# A minibinder for TctD: hydrophobic and charged surfaces side by side

The chosen site on the transcriptional regulator TctD mixes exposed leucines with acidic and basic side chains. Covering a leucine releases ordered water, whereas covering a charge costs hydration that a polar partner must repay. A binder has to settle both accounts on one surface.

Target sequence: MQNLLLVDDDYSLVKLLSSYLSAEGFQINSADSVSEALAIINKNKPDLIITDIMMKRLDGYDFIKLLKLDNFLVSIPIIFLTAKGMTNDRIRGYNLGCHAYLTKPFNPKELLAVIQNIFRNIDLVKQEGKSFNRNDFFDMFLSSLTFREKSILDLVVRGYMNKEIAMDLNTSLRNVEKYMTRLFIKTRTRNRIELVKFMLSSK

Starting binder, 76 residues: PDEDKMALILRLRLMIVDLEDSGDKSKEARAELKRLKREFNKNVREFMADVRANGEEQHPLVQGAYHMIRVFRRLQ

Structure prediction before any mutation:
Amino acid sequence: MQNLLLVDDDYSLVKLLSSYLSAEGFQINSADSVSEALAIINKNKPDLIITDIMMKRLDGYDFIKLLKLDNFLVSIPIIFLTAKGMTNDRIRGYNLGCHAYLTKPFNPKELLAVIQNIFRNIDLVKQEGKSFNRNDFFDMFLSSLTFREKSILDLVVRGYMNKEIAMDLNTSLRNVEKYMTRLFIKTRTRNRIELVKFMLSSK
Amino acid sequence: PDEDKMALILRLRLMIVDLEDSGDKSKEARAELKRLKREFNKNVREFMADVRANGEEQHPLVQGAYHMIRVFRRLQ
């Protein structure tokens, strides 16, 4: 049974969505703030997070950034469900690494379809351990990358060394090394050579 | 527990990460980074002192925030 964490300070919405998604076979925990969400996550890691952006104290952008800094939590799929519907808001959400962005008002069937699609893709990756479809895995990998990860990966494939990447992206060598480690984890590679082979063999 | 302080601590950490990720090595950026780290450390000390004084070490909100603080310190 898959555990969903729903983060939204609209009590009526949370109640309705929790009932709807529970009827579809999910186990639901809810939080009305980032602080409460972090408390729940600390006790029981959810399989997927659905979060608003417009919240007091810490917003949904703060929340996804916090999650992406923890290697144990970085892989949890995140859906934004929010009234912030401008194109730049959506771009920012995807650049921070959300898996989907839905604008309020929304269709609950669409949200359910997005949730089911995310879990189906995760299950496909697990099954691919026996019958690998590189196109589907590669698409999931690419969709999981932040903008900074994509930028670093592009330079790695083009032959840039970590120091050169740091200079080109105007960031520290230490930061580039952190992103390289995240890329190794996501691609299940042990080093730069394997990472480049992974990227080139996907074509 | 002081939720405003917890939010401030976590936002300060995000500001530190954003500045470090920017790659800006100017004198202004280095000075701002030092300032943010001082504020972060000060607020963490104050928060934990209040938690101990109130016996709140095991409160779920405190445990959740503390885990994130430890994660950030490990990355430094």

All structures and binding outcomes here come from computer modelling, not from measurement.

Each variant is built from, and compared with, the template, meaning the best design so far. Only a variant predicted to be better is carried forward. Replaced residues belong to the binder, and the partners they touch belong to the target.

## Helices 1 and 3 along the leucine patch

Variant 1 combines Met6Ile and Val17Thr. In helix 1, Met6 grazes Ser35 and Val17 rests on Leu69. Is the pair good or bad for binding?

Prediction: Good, and this becomes the template. Ile6 and Thr17 keep the same partners, while binder Glu3 gains a salt bridge to target Arg57. That bridge may help, but neither replacement can be credited separately.

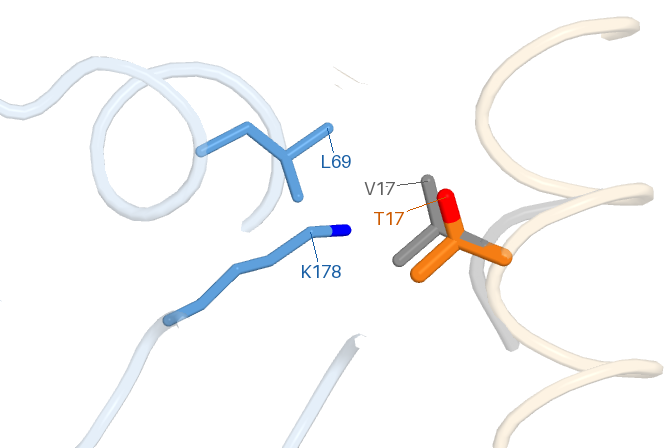
Val17Thr beside Leu69 and Lys178, with the old side chain gray, the new one orange and target residues blue. Only one of the repeated predictions is pictured each time, with dashes for its possible hydrogen bonds; the text counts only contacts that most of the models share.

Variant 2 is Leu61Asp, in helix 3, where the leucine lies against Ser35 and Glu36. Is it a worse binder than the template?

Prediction: Yes, it binds far worse. Asp61 only brushes Ser35, Glu36 and Ala39. It probably suffers both from lost packing and from bringing a negative charge near Glu36.

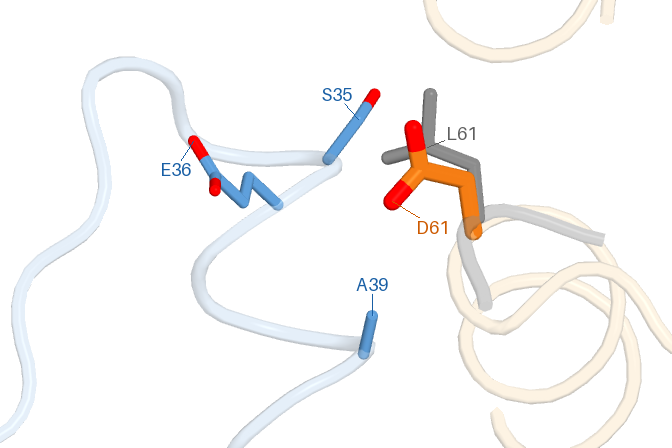
Leu61Asp near Ser35, Glu36 and Ala39, with the old binder laid onto the new pose.

Variant 3 joins Leu10Ser to Leu61Phe. Leu10 in helix 1 meets Leu58 and Leu66, while Leu61 covers Ser35 and Glu36. Is this a gain-of-binding variant?

Prediction: No, it loses binding heavily. The complex is too uncertain for its contacts to be read. Serine may leave a hydrophobic gap, or phenylalanine may crowd its neighbours.

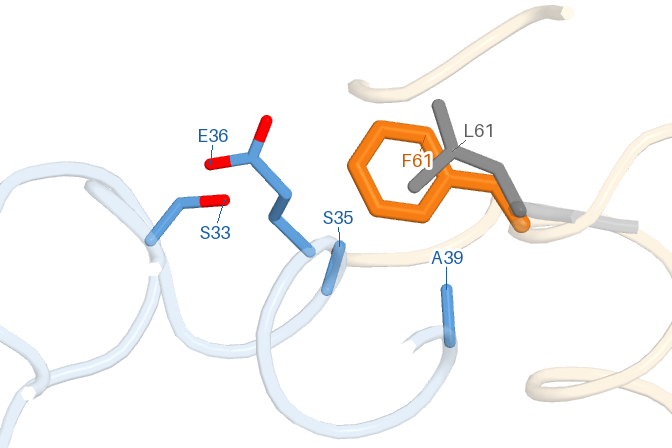
Leu61Phe near Ser35, Glu36 and Ala39, with the variant laid onto the earlier design's pose.

Variant 4 pairs Leu10Gln, at that same contact with Leu58 and Leu66, with Gly23Asp, in a loop that has no steady partner. Does it improve binding?

Prediction: No, it makes binding much worse, and again no reliable pose emerges. A polar amide among leucines is a plausible cause, although losing the flexible glycine could also matter.

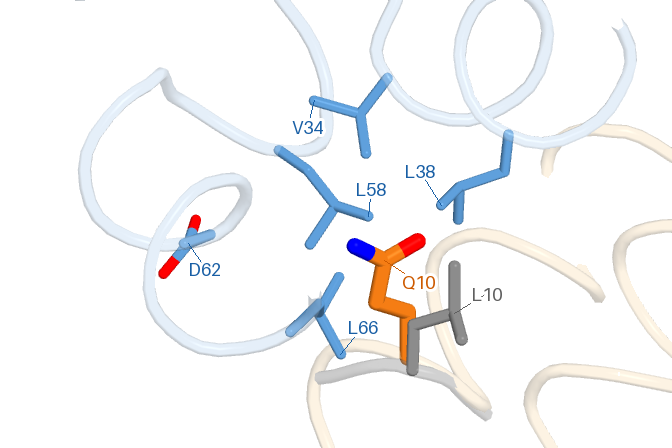
Leu10Gln near Leu38, Leu58 and Leu66, with the variant laid onto the earlier design's pose.

Variant 5 carries Asp4Gln and Thr17Tyr, both in helix 1. Asp4 forms a salt bridge with Arg57, and Thr17 touches Leu69. Do they undermine what the template does well?

Prediction: Yes, they undermine binding. Gln4 and Tyr17 keep their partners, but the salt bridge is gone and the binder shifts, its His67 reaching target Arg158 and its Arg70 reaching target Glu164. Either the lost charge or the bulky ring could be responsible.

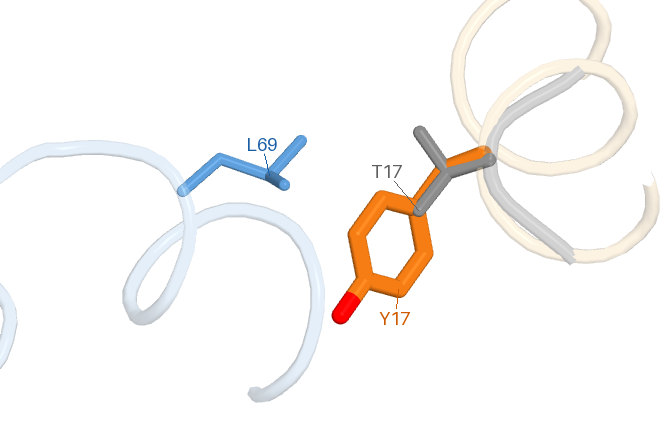
Thr17Tyr beside Leu69, with the old binder laid onto the new pose.

Variant 6 makes Leu10Val and Asp21Leu. Leu10 sits on Leu58 and Leu66; Asp21, farther along helix 1, skims Ser172 and Asn175 in this template. Good or bad for binding?

Prediction: Bad, by a wide margin. Val10 still reaches both leucines, but Leu21 finds no steady partner, the pose moves, and binder Glu3 loses its bridge to Arg57. Valine's shorter reach may contribute, as may the loss of a polar group at 21.

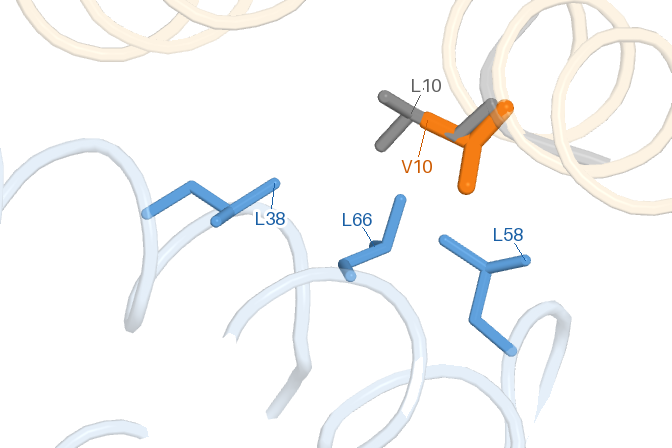
Leu10Val against Leu38, Leu58 and Leu66.

## The patch and its polar border

Variant 7 combines Arg11Trp and His67Leu. Arg11 in helix 1 lies on Leu58, hydrogen-bonds to the Arg57 backbone and pairs with Asp62. His67 in helix 3 hydrogen-bonds to Asp70. Does this bind less well than the template?

Prediction: Yes, it binds worse. In a shifted pose, Trp11 scarcely reaches Leu58 and Leu67 leans on Asn42. The added hydrophobic surface apparently fails to repay the lost polar bonds.

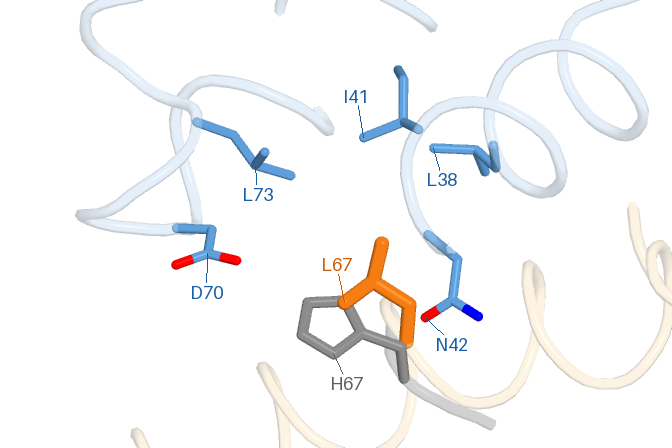
His67Leu near Leu38, Asn42 and Asp70.

Variant 8 is Glu3Asp. Near the start of helix 1, Glu3 lies against Arg57 and forms a salt bridge with it. Should this count as a gain of binding?

Prediction: No, it loses binding. Asp3 touches Arg57 without bridging to it. The shorter side chain may place its charge less well in this particular setting.

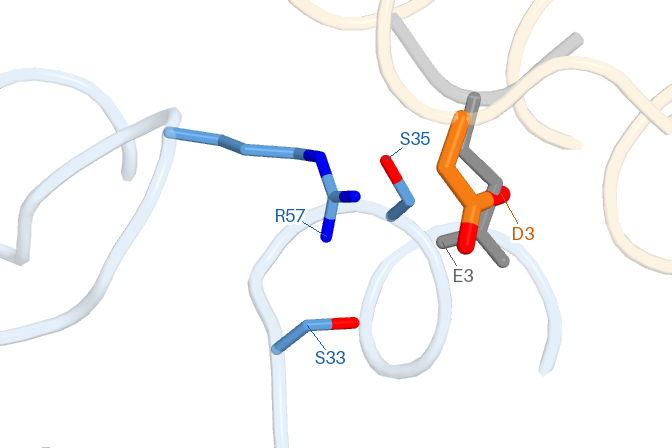
Glu3Asp near Ser33, Ser35 and Arg57.

Variant 9 is Arg13Ile, in helix 1, where the arginine just reaches Leu69. Does it improve binding?

Prediction: Yes, and it becomes the template, retaining Ile6 and Thr17. Ile13 only lightly touches Leu66 and Leu69, but binder Leu10 now also meets Leu38, and binder Val71 meets Leu69. Exchanging a charge for a compact hydrocarbon seems to let the neighbours settle onto the patch.

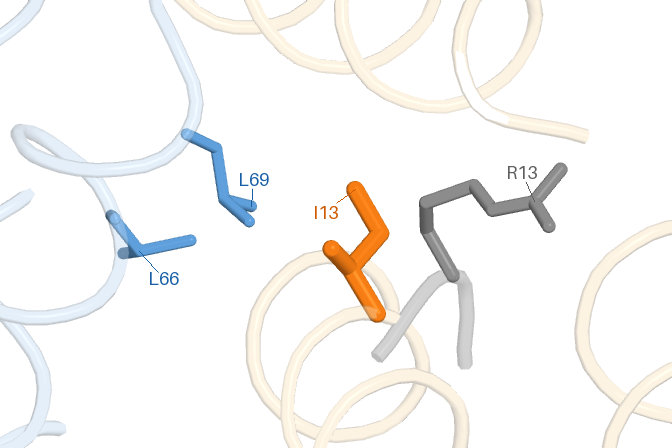
Arg13Ile beside Leu66 and Leu69.

## Around Arg57 and Asp70

Variant 10 combines Glu3Asp with Ala7Gly. Glu3 pairs with Arg57, and Ala7, one turn along, nestles against Arg57 and Leu58. Do these undermine the new template?

Prediction: No, binding keeps pace. Gly7 has little contact left, but Asp3 now bridges to Arg57 and hydrogen-bonds to Ser35, so the effect of aspartate appears to depend on its surroundings. The backbone hydrogen bond from binder Gln76 to target Arg174 disappears.

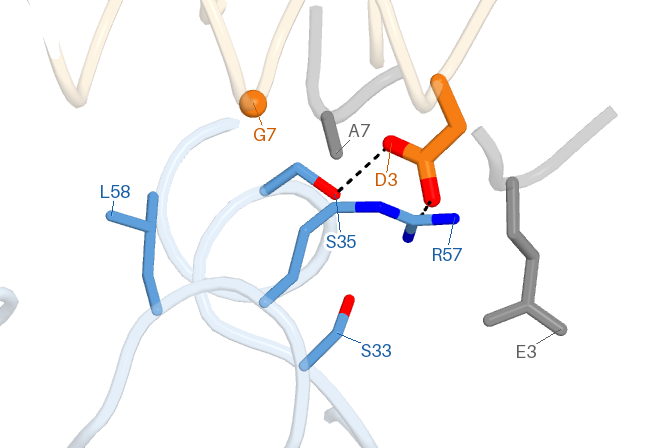
Glu3Asp and Ala7Gly near Ser35, Arg57 and Leu58.

Variant 11 makes Glu3Gln and Asp4Glu, replacing both acids that bridge to Arg57. Good or bad for binding?

Prediction: Neither. Gln3 merely brushes Ser33 and Arg57, while Glu4 maintains a salt bridge, which may be all this arginine needs. Binder Gln76 again loses its bond.

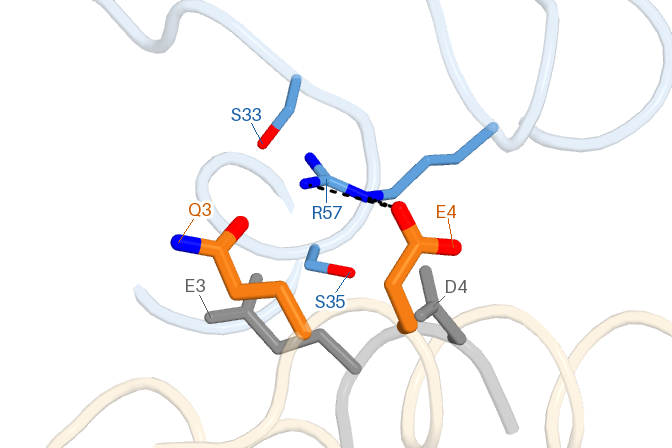
Glu3Gln and Asp4Glu near Ser33, Ser35 and Arg57.

Variant 12 pairs Asp4Gln with His67Asp. The original residues bridge to Arg57 and hydrogen-bond to Asp70, respectively. Is it a weaker binder than the template?

Prediction: Yes, it binds worse. Gln4 hardly touches Arg57, binder Glu3 and Gln76 lose their bonds too, and Asp67 sits close to target Asp70. Repulsion and lost charge pairing probably outweigh a new bridge from binder Glu20 to target Arg148.

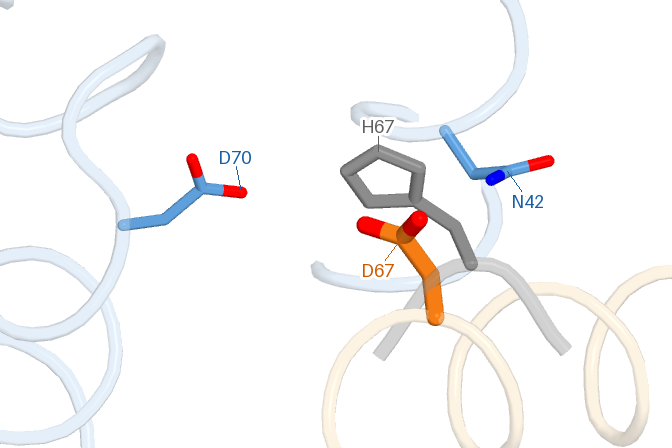
His67Asp near Asn42 and Asp70.

## Across the target's helices

Variant 13 carries Leu14Val and Arg74Asn. Leu14 in helix 1 spans Asp62, Lys65 and Leu66; Arg74 in helix 3 has no steady partner. Is this a gain-of-binding variant?

Prediction: No, binding is neutral. Val14 gives up Lys65, Asn74 stays unengaged, and the Gln76 bond is lost. Binder Ile13 closes on Leu66 and binder Asp18 on Lys65, perhaps compensating.

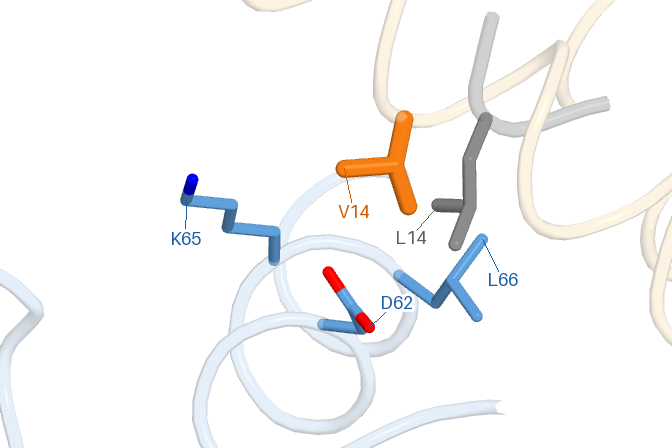
Leu14Val beside Asp62, Lys65 and Leu66.

Variant 14 combines Ser22His and Gly64Asp. Ser22 in helix 1 grazes Arg148, and Gly64 in helix 3 lightly contacts Leu38, Ala39 and Asn42. Does binding improve?

Prediction: No, it becomes far worse. His22 brushes Asn170, and Asp64 presses on Leu38 and Ala39. Binder Leu10 and Met68 lose Leu38, and binder Leu61 loses Glu36, suggesting that aspartate wedges the surfaces apart. Histidine may share the blame: near that end of the site, binder Glu20 and Lys37 approach target Arg174, bringing attraction and repulsion respectively.

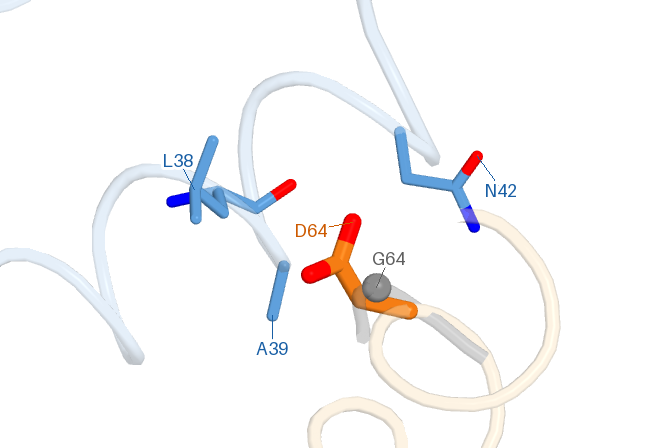
Gly64Asp against Leu38, Ala39 and Asn42.

Variant 15 makes Leu14Asn and Leu75Gln. Leu14 covers Asp62, Lys65 and Leu66. Leu75 in helix 3 rests on Leu69, its backbone bonded to Lys178. Do the amides undermine the template?

Prediction: No, binding holds level. Asn14 keeps Lys65 and Leu66 and hydrogen-bonds to the Asp62 backbone. Gln75 bonds to the Leu69 backbone, and its own backbone takes over Arg174 from Gln76. These positions seem able to trade hydrophobic contact for hydrogen bonds.

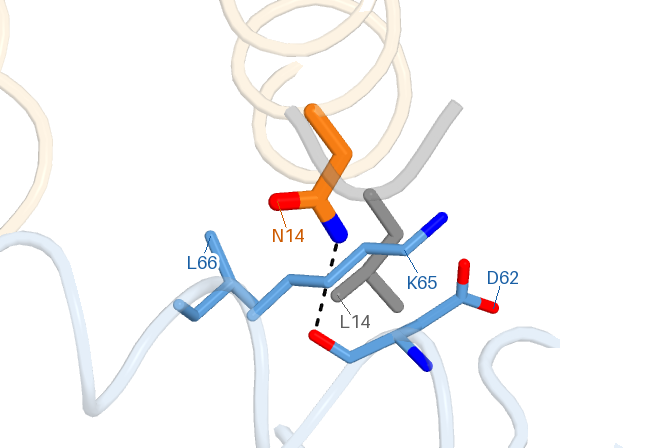
Leu14Asn beside Asp62, Lys65 and Leu66.

## From the rim to the centre

Variant 16 pairs Ala7Asn with Lys25Asp. Ala7 touches Arg57 and Leu58, while Lys25, in a loop, skims Asn170. Good or bad for binding?

Prediction: Neither. Asn7 retains only Arg57, and Asp25 has no steady partner. Binder Glu3 swaps its salt bridge for a hydrogen bond to Ser35, Leu61 slips off target Glu36, and the Gln76 bond goes. The contacts do not explain why these losses cost so little.

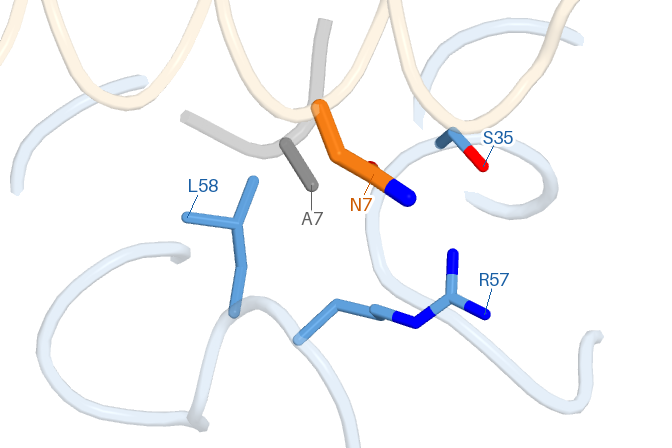
Ala7Asn near Ser35, Arg57 and Leu58.

Variant 17 carries Glu3His and Gln63Asn. Glu3 bridges to Arg57, and Gln63 in helix 3 just reaches Asn42. Is it a worse binder than the template?

Prediction: No, it binds about the same. His3 lies against Arg57 and Asn63 still brushes Asn42. The bridge from position 3 looks dispensable in this template, possibly because binder Asp4 remains.

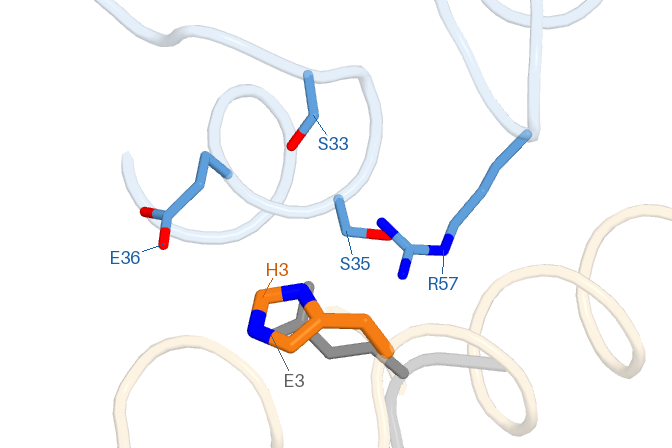
Glu3His near Ser35, Glu36 and Arg57.

Variant 18 is Leu10Lys, where the leucine now contacts Leu38, Leu58 and Leu66. Does it gain binding?

Prediction: No, it suffers a large loss. Lys10 touches the same leucines and hydrogen-bonds to Ser35, but the pose shifts and the Gln76 bond breaks. That hydrogen bond probably cannot pay for placing a charge in hydrophobic surroundings.

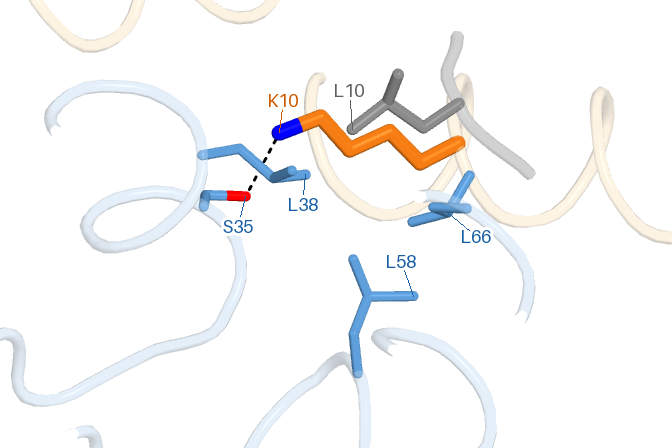
Leu10Lys among Ser35, Leu38, Leu58 and Leu66.

## What the TctD surface asks of a binder

The best design is variant 9, which carries Met6Ile, Arg13Ile and Val17Thr. It has a confidently modelled interface and is predicted to bind far better than the starting binder.

Its sequence: PDEDKIALILRLILMITDLEDSGDKSKEARAELKRLKREFNKNVREFMADVRANGEEQHPLVQGAYHMIRVFRRLQ

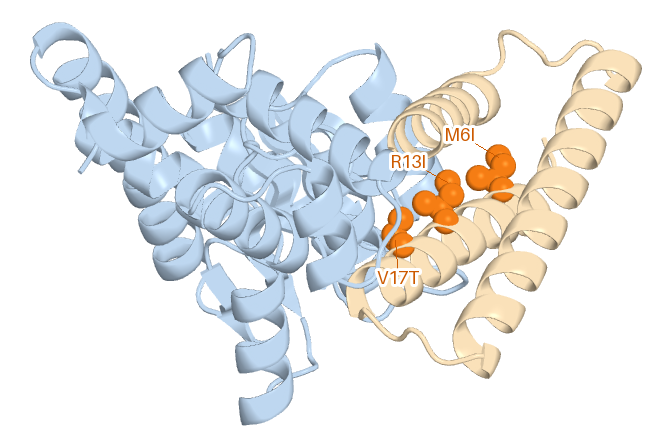
The whole final complex, target pale blue and binder pale orange, with side chains that differ from the start as orange spheres.

The predictions favor hydrophobic cover for target Leu38, Leu58, Leu66 and Leu69. On the binder, that means leucine at 10, where every variant with a replacement fares far worse, though only lysine is tested alone. Isoleucine is preferred to arginine at 13, and Met68 and Val71 extend the cover in the model. Leucine suits 61, and glycine appears to suit the close approach at 64.

Around the patch, the predictions favor matched polar groups, on evidence from paired replacements: an acid at binder position 4 for target Arg57, Arg11 for that residue's backbone, and His67 for target Asp70. Binder Asp18 and Asp21 add modelled bonds to target Lys65 and Tyr179. Positions 7, 14 and 75 are more forgiving, as is 3 in the later template.

The predictions argue against a charge at binder position 10 and an acid at 61. More tentatively, they argue against bulk at 17 or 64 and an acid at 67, facing target Asp70.